Reshaping a minibinder against a MarR family regulator

The target was a MarR family transcriptional regulator from Pseudomonadota, possibly just one domain of it: MFTVQRIYAYRPDPEQTAVFIDRLYPRGIRKEVFATALWLKDITPSANLRRWYHENPAEHFDGFVSRYHEELHGDTEQTAIRQLLELERQHGSILLLTAVKDPHHSHVSALEQFLGTSFEYRD

The starting design was a minibinder of 86 residues: GFSYEYEDGKGNFFLVFEEKGNVYVTVDGDYKKHAPLIKKLAKEQLKKFPPEIRKQAEEALEKMPKYKHFVMNVTPNEVEAEFSND

Structure prediction before any mutation:
């Protein structure tokens, strides 16, 4: 099971396996807090795709989702996906951390769609 | 890896660190009086990077004090920076 939480509400818990799924280091997060999560950069959208999306988010979102799904078929991204799924198999519950303000309309929800599973979104 | 973290208990924060050959900079709050130190620490960690990457990262660091929020990731192949006043 995957649960999505904004990293700004995250409190490290040794009983919780946490995976950070944004490409950039999160604003204002102390290194000792961040070090408690696995940074899975290889599952994230490319820098070029992110720059293109941010030029016009409202008009580019559907294209962003399609292009991100294309990227997720790459060797690097598939290796990251297998790593994520193996962690879920091992631990049963994975906390996905993001700095995105609206995870329901982001690369997080696009990843959810690609994986064909439902994420539980926390405040 | 190198790491320098500043916090003053008033919500003002910056972090410069190197890990696995990559350099990271993040700021929050009223960090602007520390901008010279942030730039110095980051430039020191960037000395071994390719010249074009160093130049891009240094240009982003020069823009940083104009914004409330800044984050930058630097690898030997690219610079990613975000600037915001939100």
């Amino acid at each position: 099971m995957f649960t999505v939480q904004r990293i700004y509400a995250y409190r490290p818990d040794p009983e919780q396996t946490a995976v950070f799924i944004d490409r950039l280091y999160p604003r204002g997060i102390r290194k000792e807090v961040f070090a408690t999560a696995l940074w899975l950069k290889d599952i994230t959208p490319s820098a070029n795709l992110r720059r293109w999306y941010h030029e016009n988010p409202a008009e580019h979102f559907d294209g962003f989702v399609s292009r991100y799904h294309e990227e997720l078929h790459g060797d690097t991204e598939q290796t990251a996906i297998r790593q994520l799924l193996e962690l879920e198999r091992q631990h049963g519950s994975i906390l996905l951390l993001t700095a995105v303000k609206d995870p329901h309309h982001s690369h997080v929800s696009a990843l959810e769609q690609f994986l064909g599973t439902s994420f539980e979104y926390r405040d | 890896g190198f790491s320098y973290e500043y916090e003053d208990g008033k919500g003002n924060f910056f972090l410069v660190f190197e890990e696995k050959g990559n350099v990271y900079v993040t700021v929050d709050g009223d960090y602007k009086k520390h901008a010279p130190l942030i730039k110095k620490l980051a430039k020191e960690q960037l000395k071994k990077f390719p010249p074009e990457i160093r130049k891009q990262a240094e240009e982003a660091l020069e823009k940083m004090p104009k914004y409330k929020h800044f984050v930058m990731n630097v690898t030997p192949n690219e610079v990613e920076a975000e600037f915001s006043n939100d």

The site centered on a target loop containing Arg23, Leu24, Tyr25, Arg27, Gly28, Ile29 and Arg30. Around it lay Trp39, also in a loop, and the helical residues Lys31, Lys41, Ala47 and Arg50. This surface mixed positive charges, hydrophobic side chains and accessible backbone, and the binder met it with five strands.

Every structure here, and every gain, loss or tie, was computed rather than measured. Each trial was built on and compared with the best design so far, called the reference.

Trial 1 made the replacement E80R in the binder's fifth strand. Glu80 had rested against the target's Arg23, Leu24 and Ala47 and formed salt bridges with Arg23 and Arg50. The prediction was that E80R weakened binding greatly. The binder took a different pose, with Arg80 against another positive charge, the target's Arg11. Reversing a charge between arginines probably turned attraction into repulsion. The starting design remained the reference.

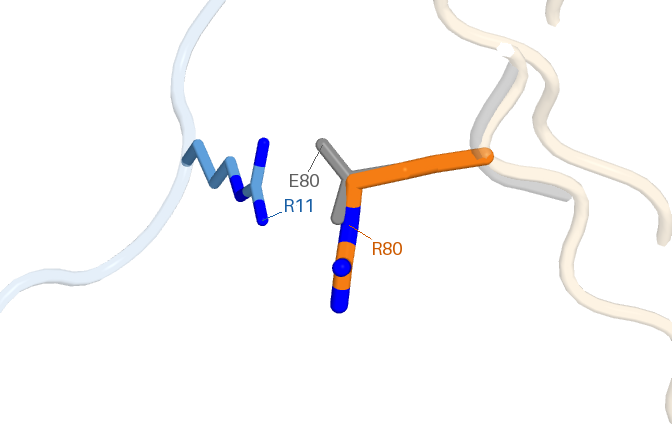
E80R near the target's Arg11, with the old binder laid onto the new pose; in close-ups the old side chain is gray, the new one orange and target residues blue. Dashes in these pictures mark polar contacts in a single prediction; the text counts only contacts that most of the models share.

Trial 2 introduced F17T in the second strand, where Phe17 had lain against the target's Tyr25 and Lys31. The computed outcome was a loss of binding. Thr17 only grazed Lys31 and no longer reached Tyr25, although the binder's Tyr24 picked up a contact with that ring. A short, branched side chain apparently could not cover the same surface as phenylalanine, and the replacement was dropped.

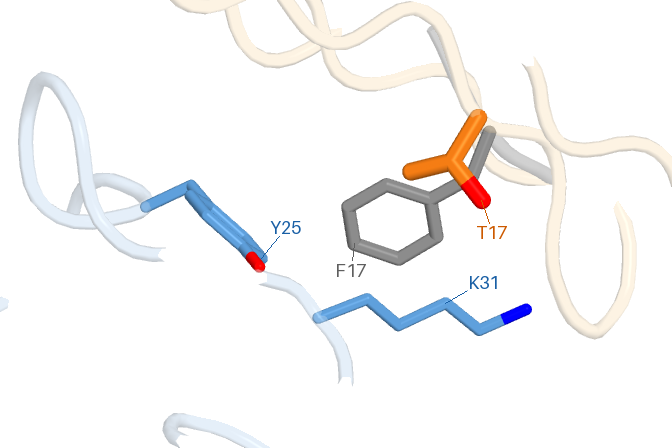
F17T with the target's Tyr25 and Lys31.

Trial 3 put F17E at the same position, again removing the ring that touched the target's Tyr25 and Lys31. With it introduced, modelled binding weakened sharply. Glu17 lay along Lys31 and formed a salt bridge with it, but made no contact with Tyr25. The new charge pair seemed a poor trade for aromatic packing, perhaps because a carboxylate is costly to pull out of water. Phe17 stayed.

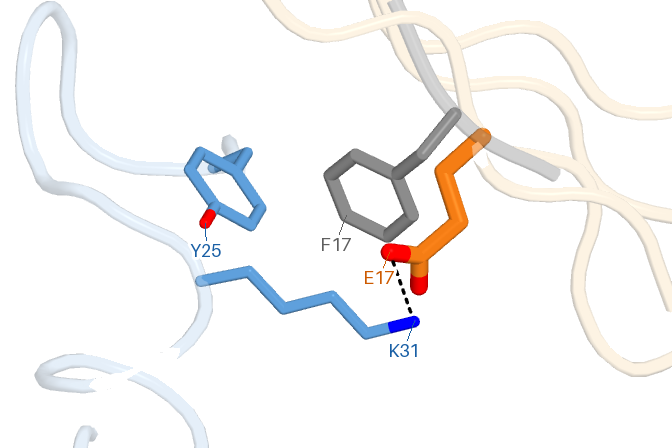
F17E with the target's Tyr25 and Lys31.

Trial 4 combined E5F in the first strand with E82A in the fifth. Glu5 had touched the target's Arg30, while Glu82 had touched Leu24 and formed a salt bridge with Arg50. The pair was expected to weaken binding severely. Phe5 still met Arg30, but Ala82 hardly reached Leu24 and could not pair with Arg50. The binder's Glu7 also lost its packing on Arg30, and its Phe13 lost the target's Ile29. Removing acids from a basic surface was a plausible cause, though the blame could not be divided. Neither replacement was kept.

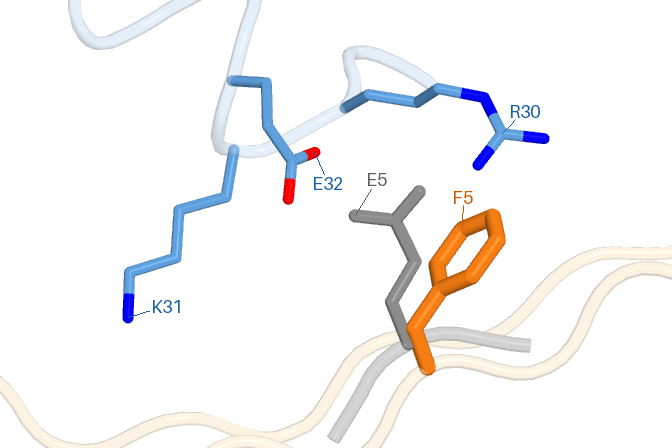
E5F with the target's Arg30, Lys31 and Glu32.

Trial 5 paired E7K in the first strand with K43R in the first helix. Glu7 had packed against the target's Arg30 and formed a salt bridge with it, and Lys43 had no lasting target contact. The variant's predicted affinity came out ahead of the reference. Lys7 kept the packing without the salt bridge, Arg43 stayed clear of the target, and the binder's Val71 gained a contact with the target's Leu24. These contacts did not readily explain the gain, and neither replacement could be credited alone. Both were carried into the new reference.

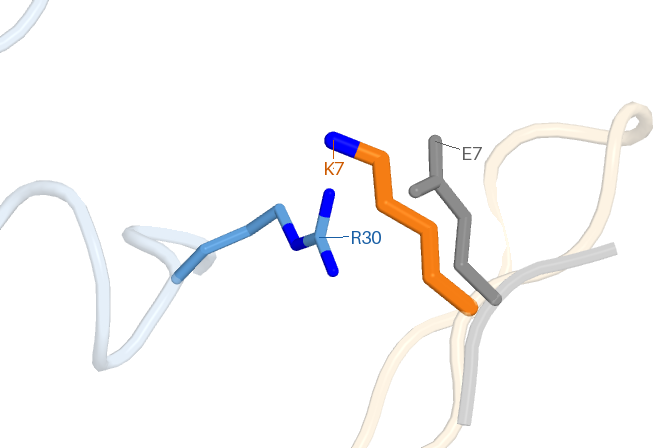
E7K with the target's Arg30.

Trial 6 made L15M in the second strand, where Leu15 had sat against the target's Tyr25 and Lys31. Compared with the reference, L15M was computed to be worse. Met15 touched the same residues, but a hydrogen bond from the binder's Glu5 to the backbone of Lys31 disappeared. Branched leucine may have held this patch in shape better than flexible methionine did. Leu15 was retained.

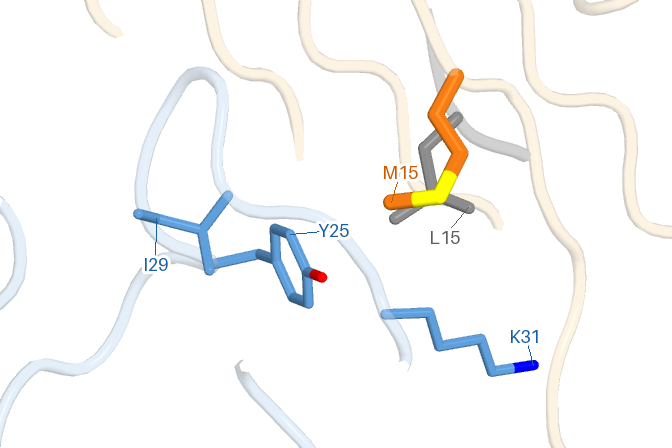
L15M with the target's Tyr25, Ile29 and Lys31.

Trial 7 introduced F17A, trimming the side chain that lay on the target's Tyr25 and Lys31 to a methyl group. The models suggested that this weakened binding, and it was set aside. Ala17 touched only Lys31. Threonine, glutamate and alanine had all lost Tyr25, which pointed to a need for a large nonpolar side chain able to reach it.

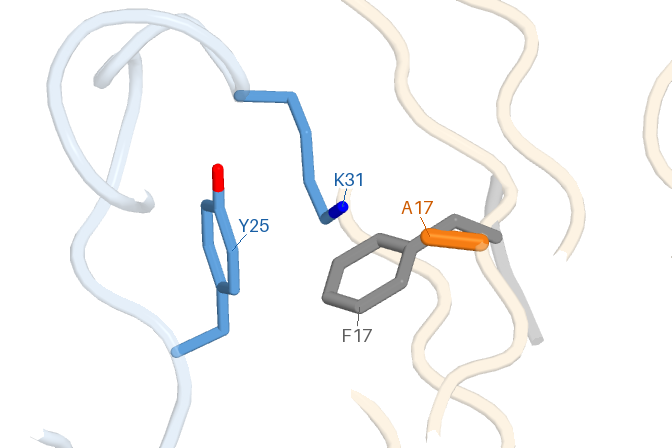
F17A with the target's Tyr25 and Lys31.

Trial 8 made F13K in the second strand. Phe13 had covered the target's Gly28, Ile29 and Arg30. The predicted outcome was a large loss of binding. Lys13 touched Gly28 and hydrogen-bonded to its backbone, but left Ile29 and Arg30. The damage spread, as the binder's Glu5, Lys7 and Val71 lost their respective contacts with the target's Lys31 backbone, Arg30 and Leu24. The flat ring had probably helped seat the whole loop, which a thin, charged chain could not do. The reference stood.

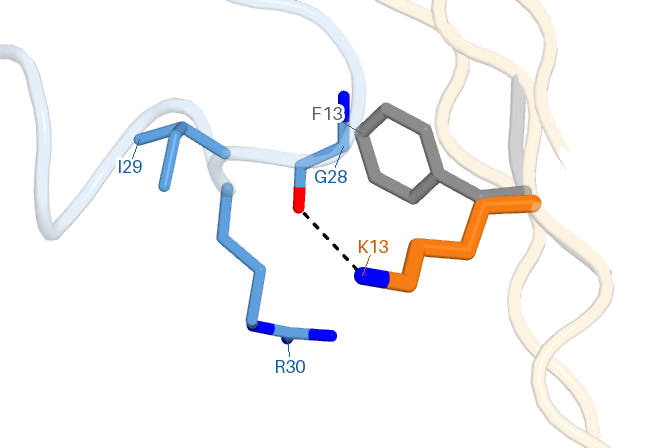
F13K with the target's Gly28, Ile29 and Arg30.

Trial 9 introduced D28Y in the third strand, where the binder's Asp28 only brushed the target's Gly28. With tyrosine there, computed binding weakened. Tyr28 made the same faint contact, so its bulk bought no new packing. The contacts offered little explanation, though giving up a negative charge near a basic loop may have mattered. Asp28 was kept.

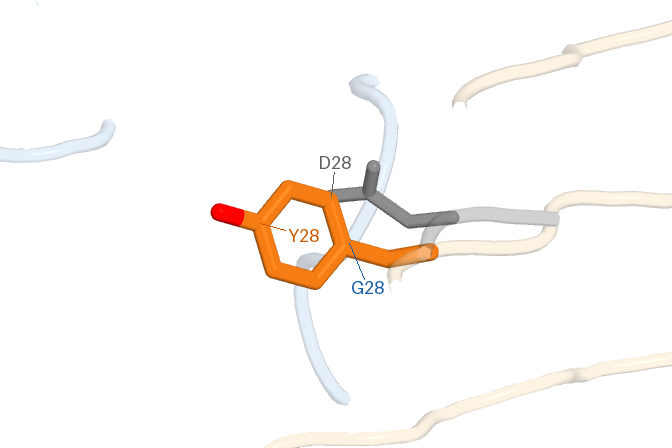
D28Y with the target's Gly28.

Trial 10 made E80H, replacing the glutamate that touched the target's Arg23, Leu24 and Ala47 and paired with Arg23 and Arg50. E80H was expected to weaken binding. His80 kept Leu24 and Ala47 but engaged neither arginine. Histidine is mostly uncharged at neutral pH, so it likely supplied shape without the attraction. It was not adopted.

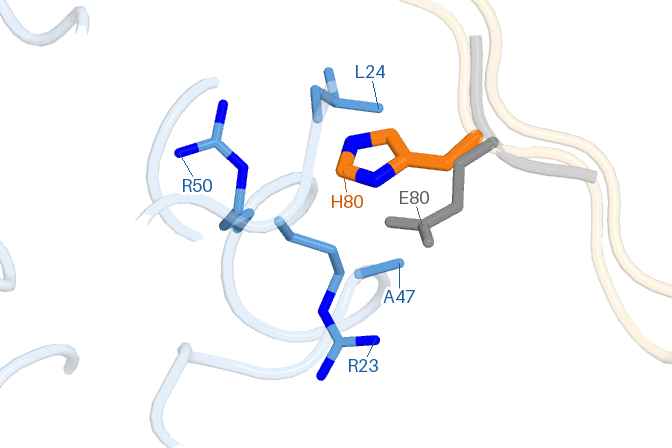
E80H with the target's Arg23, Leu24, Ala47 and Arg50.

Trial 11 combined D28T with S84W in the fifth strand. Both old residues had been marginal, Asp28 grazing the target's Gly28 and Ser84 its Arg27. In predicted affinity, the variant came out behind the reference. Thr28 still scarcely met Gly28, Trp84 packed against Arg27, and the binder's Lys7 lost its packing on the target's Arg30. As with D28Y, the missing acid may have contributed, but the tryptophan could also have been responsible. Both were discarded.

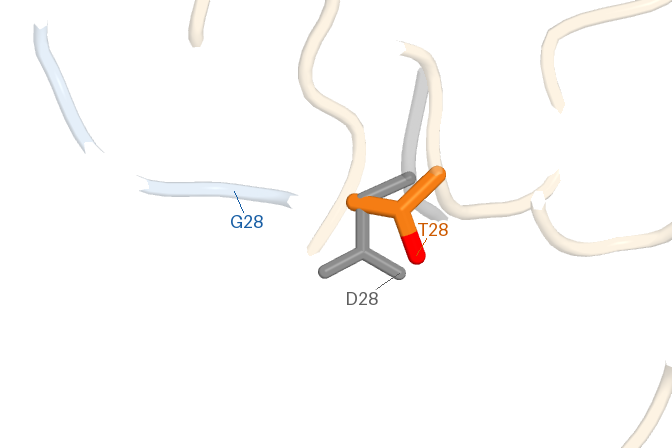
D28T with the target's Gly28.

Trial 12 introduced N73Q in the fourth strand. In the reference, Asn73 had touched the target's Leu24 and hydrogen-bonded to the backbone of Arg23. The computed comparison put N73Q ahead. Gln73 kept those contacts, restored a hydrogen bond to the Tyr25 backbone seen in the starting design, and reached the target's Trp39, although the binder's Val71 let go of Leu24. One extra methylene probably let the same amide group fit the loop better. This design became the reference.

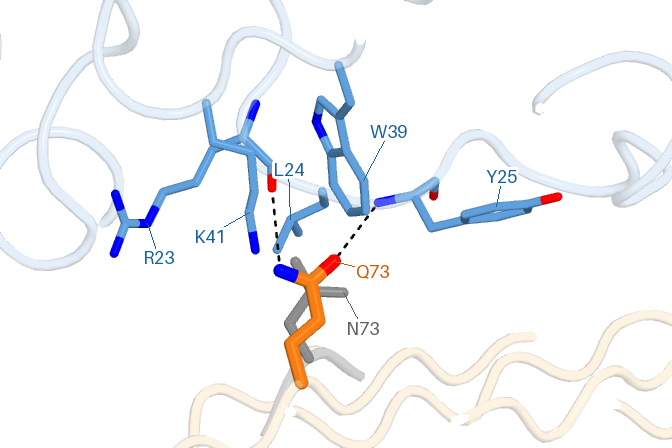
N73Q with the target's Arg23, Leu24, Tyr25, Trp39 and Lys41.

Trial 13 made Y4E in the first strand, where Tyr4 had no consistent contact with the target. The prediction was that Y4E left binding about the same. Glu4 made no consistent contact either, so an added negative charge seemed to offer little without a partner within reach. The reference kept Tyr4.

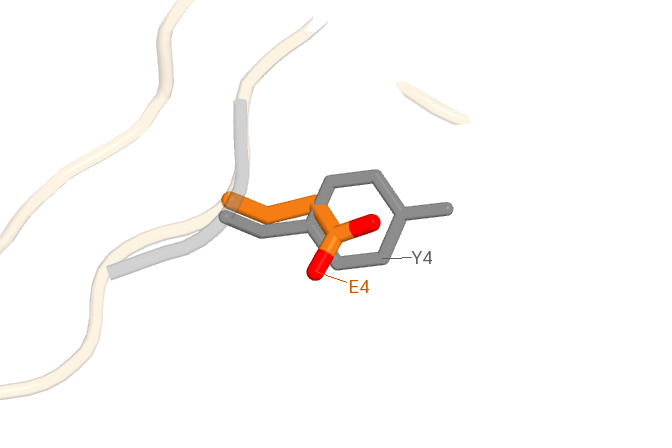
Y4E, with no target residue close enough to be drawn.

Trial 14 paired F13Y with D86T at the binder's C-terminus. Phe13 had covered the target's Gly28, Ile29 and Arg30, and the backbone of Asp86 had hydrogen-bonded to Arg27. The modelled outcome was a loss of binding. Tyr13 still lay on Gly28 and Arg30, but traded packing on Ile29 for a hydrogen bond to its backbone. Thr86 barely reached Arg27, which gained a hydrogen bond from the binder's His69. Meanwhile, the binder's Glu5 lost its packing and salt bridge with Arg30, and Lys7 lost a hydrogen bond to the Gly28 backbone. The added hydroxyl may have disturbed this cluster, but its effect could not be separated from that of D86T. Neither was kept.

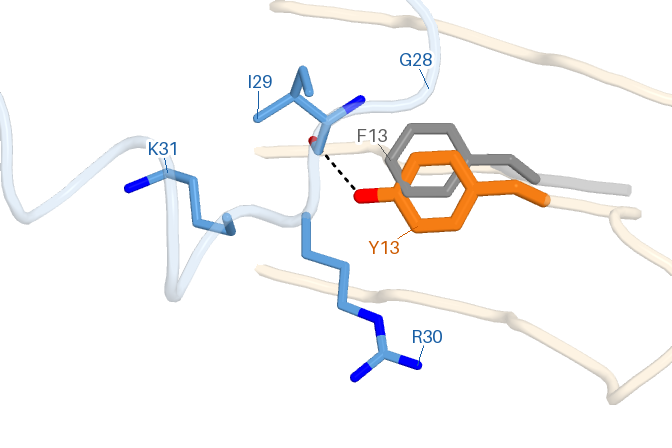
F13Y with the target's Gly28, Ile29, Arg30 and Lys31.

Trial 15 introduced E80T. In this reference, Glu80 had touched the target's Arg23, Leu24 and Ala47, with a salt bridge to Arg23. Once threonine took its place, predicted binding weakened. Thr80 reached only Leu24. Contacts shifted farther away too: the binder's Asp28 and Asp86 lost their bonds to the target's Arg27 while His69 gained one, and the target's Gly28 lost its hydrogen bond from Lys7 but gained packing from Asp28. Arginine, histidine and threonine had all given up the salt bridge to Arg23, suggesting that the negative charge mattered. Glu80 stayed.

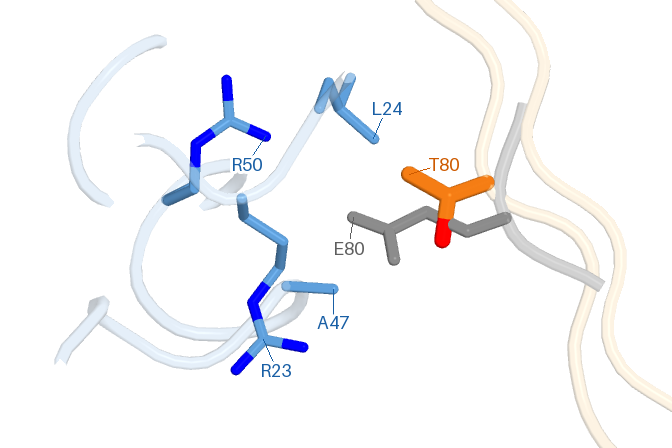
E80T with the target's Arg23, Leu24, Ala47 and Arg50.

Trial 16 made F70M in the fourth strand, where Phe70 had no regular contact with the target. F70M was expected to improve binding. Met70 did not engage the target either, but its neighbor Val71 regained the target's Leu24, while the binder's Asp86 lost its backbone hydrogen bond to Arg27. A subtle adjustment of the strand was possible, though the contacts did not settle the reason. The replacement was carried forward.

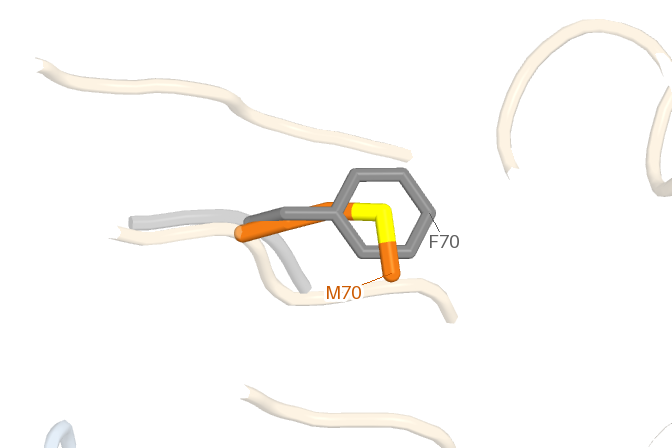
F70M, with no target residue close enough to be drawn.

The best design overall carried E7K, K43R, F70M and N73Q. It was predicted to bind far better than the starting design, and its interface was modelled with confidence.

Its sequence was: GFSYEYKDGKGNFFLVFEEKGNVYVTVDGDYKKHAPLIKKLAREQLKKFPPEIRKQAEEALEKMPKYKHMVMQVTPNEVEAEFSND

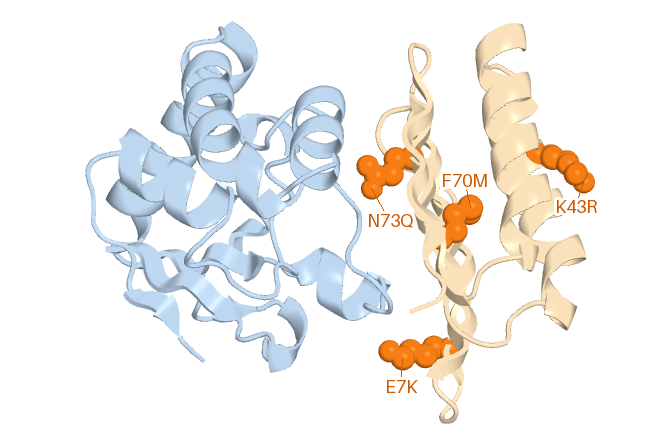
The final complex, with the target in pale blue, the binder in pale orange and the side chains that differ from the start as orange spheres.

The predictions favored a binder with a nonpolar center and well-placed acids around it. Phenylalanine at binder position 13 covered the target's Gly28 to Arg30, while leucine at 15 and phenylalanine at 17 covered Tyr25 and Lys31. Glutamine was preferred to asparagine at 73, where it bonded to the target's backbone and reached Trp39. Among the acids, glutamate at 80, facing the target's Arg23, had the clearest support, followed by aspartate at 28 near Arg27. The binder's Glu5 and Glu82, paired with the target's Arg30 and Arg50, looked worth keeping but were only tested together. Not every arginine contact needed an acid, since Lys7 sat against Arg30 in the best design.

The predictions argued against shrinking or charging the nonpolar positions, and against removing or, above all, reversing the charge at 80. A new salt bridge or hydrogen bond did not make up for lost aromatic packing at 17 or 13. The larger lesson for this target was to preserve that packing and fine-tune the reach of the polar groups beside it.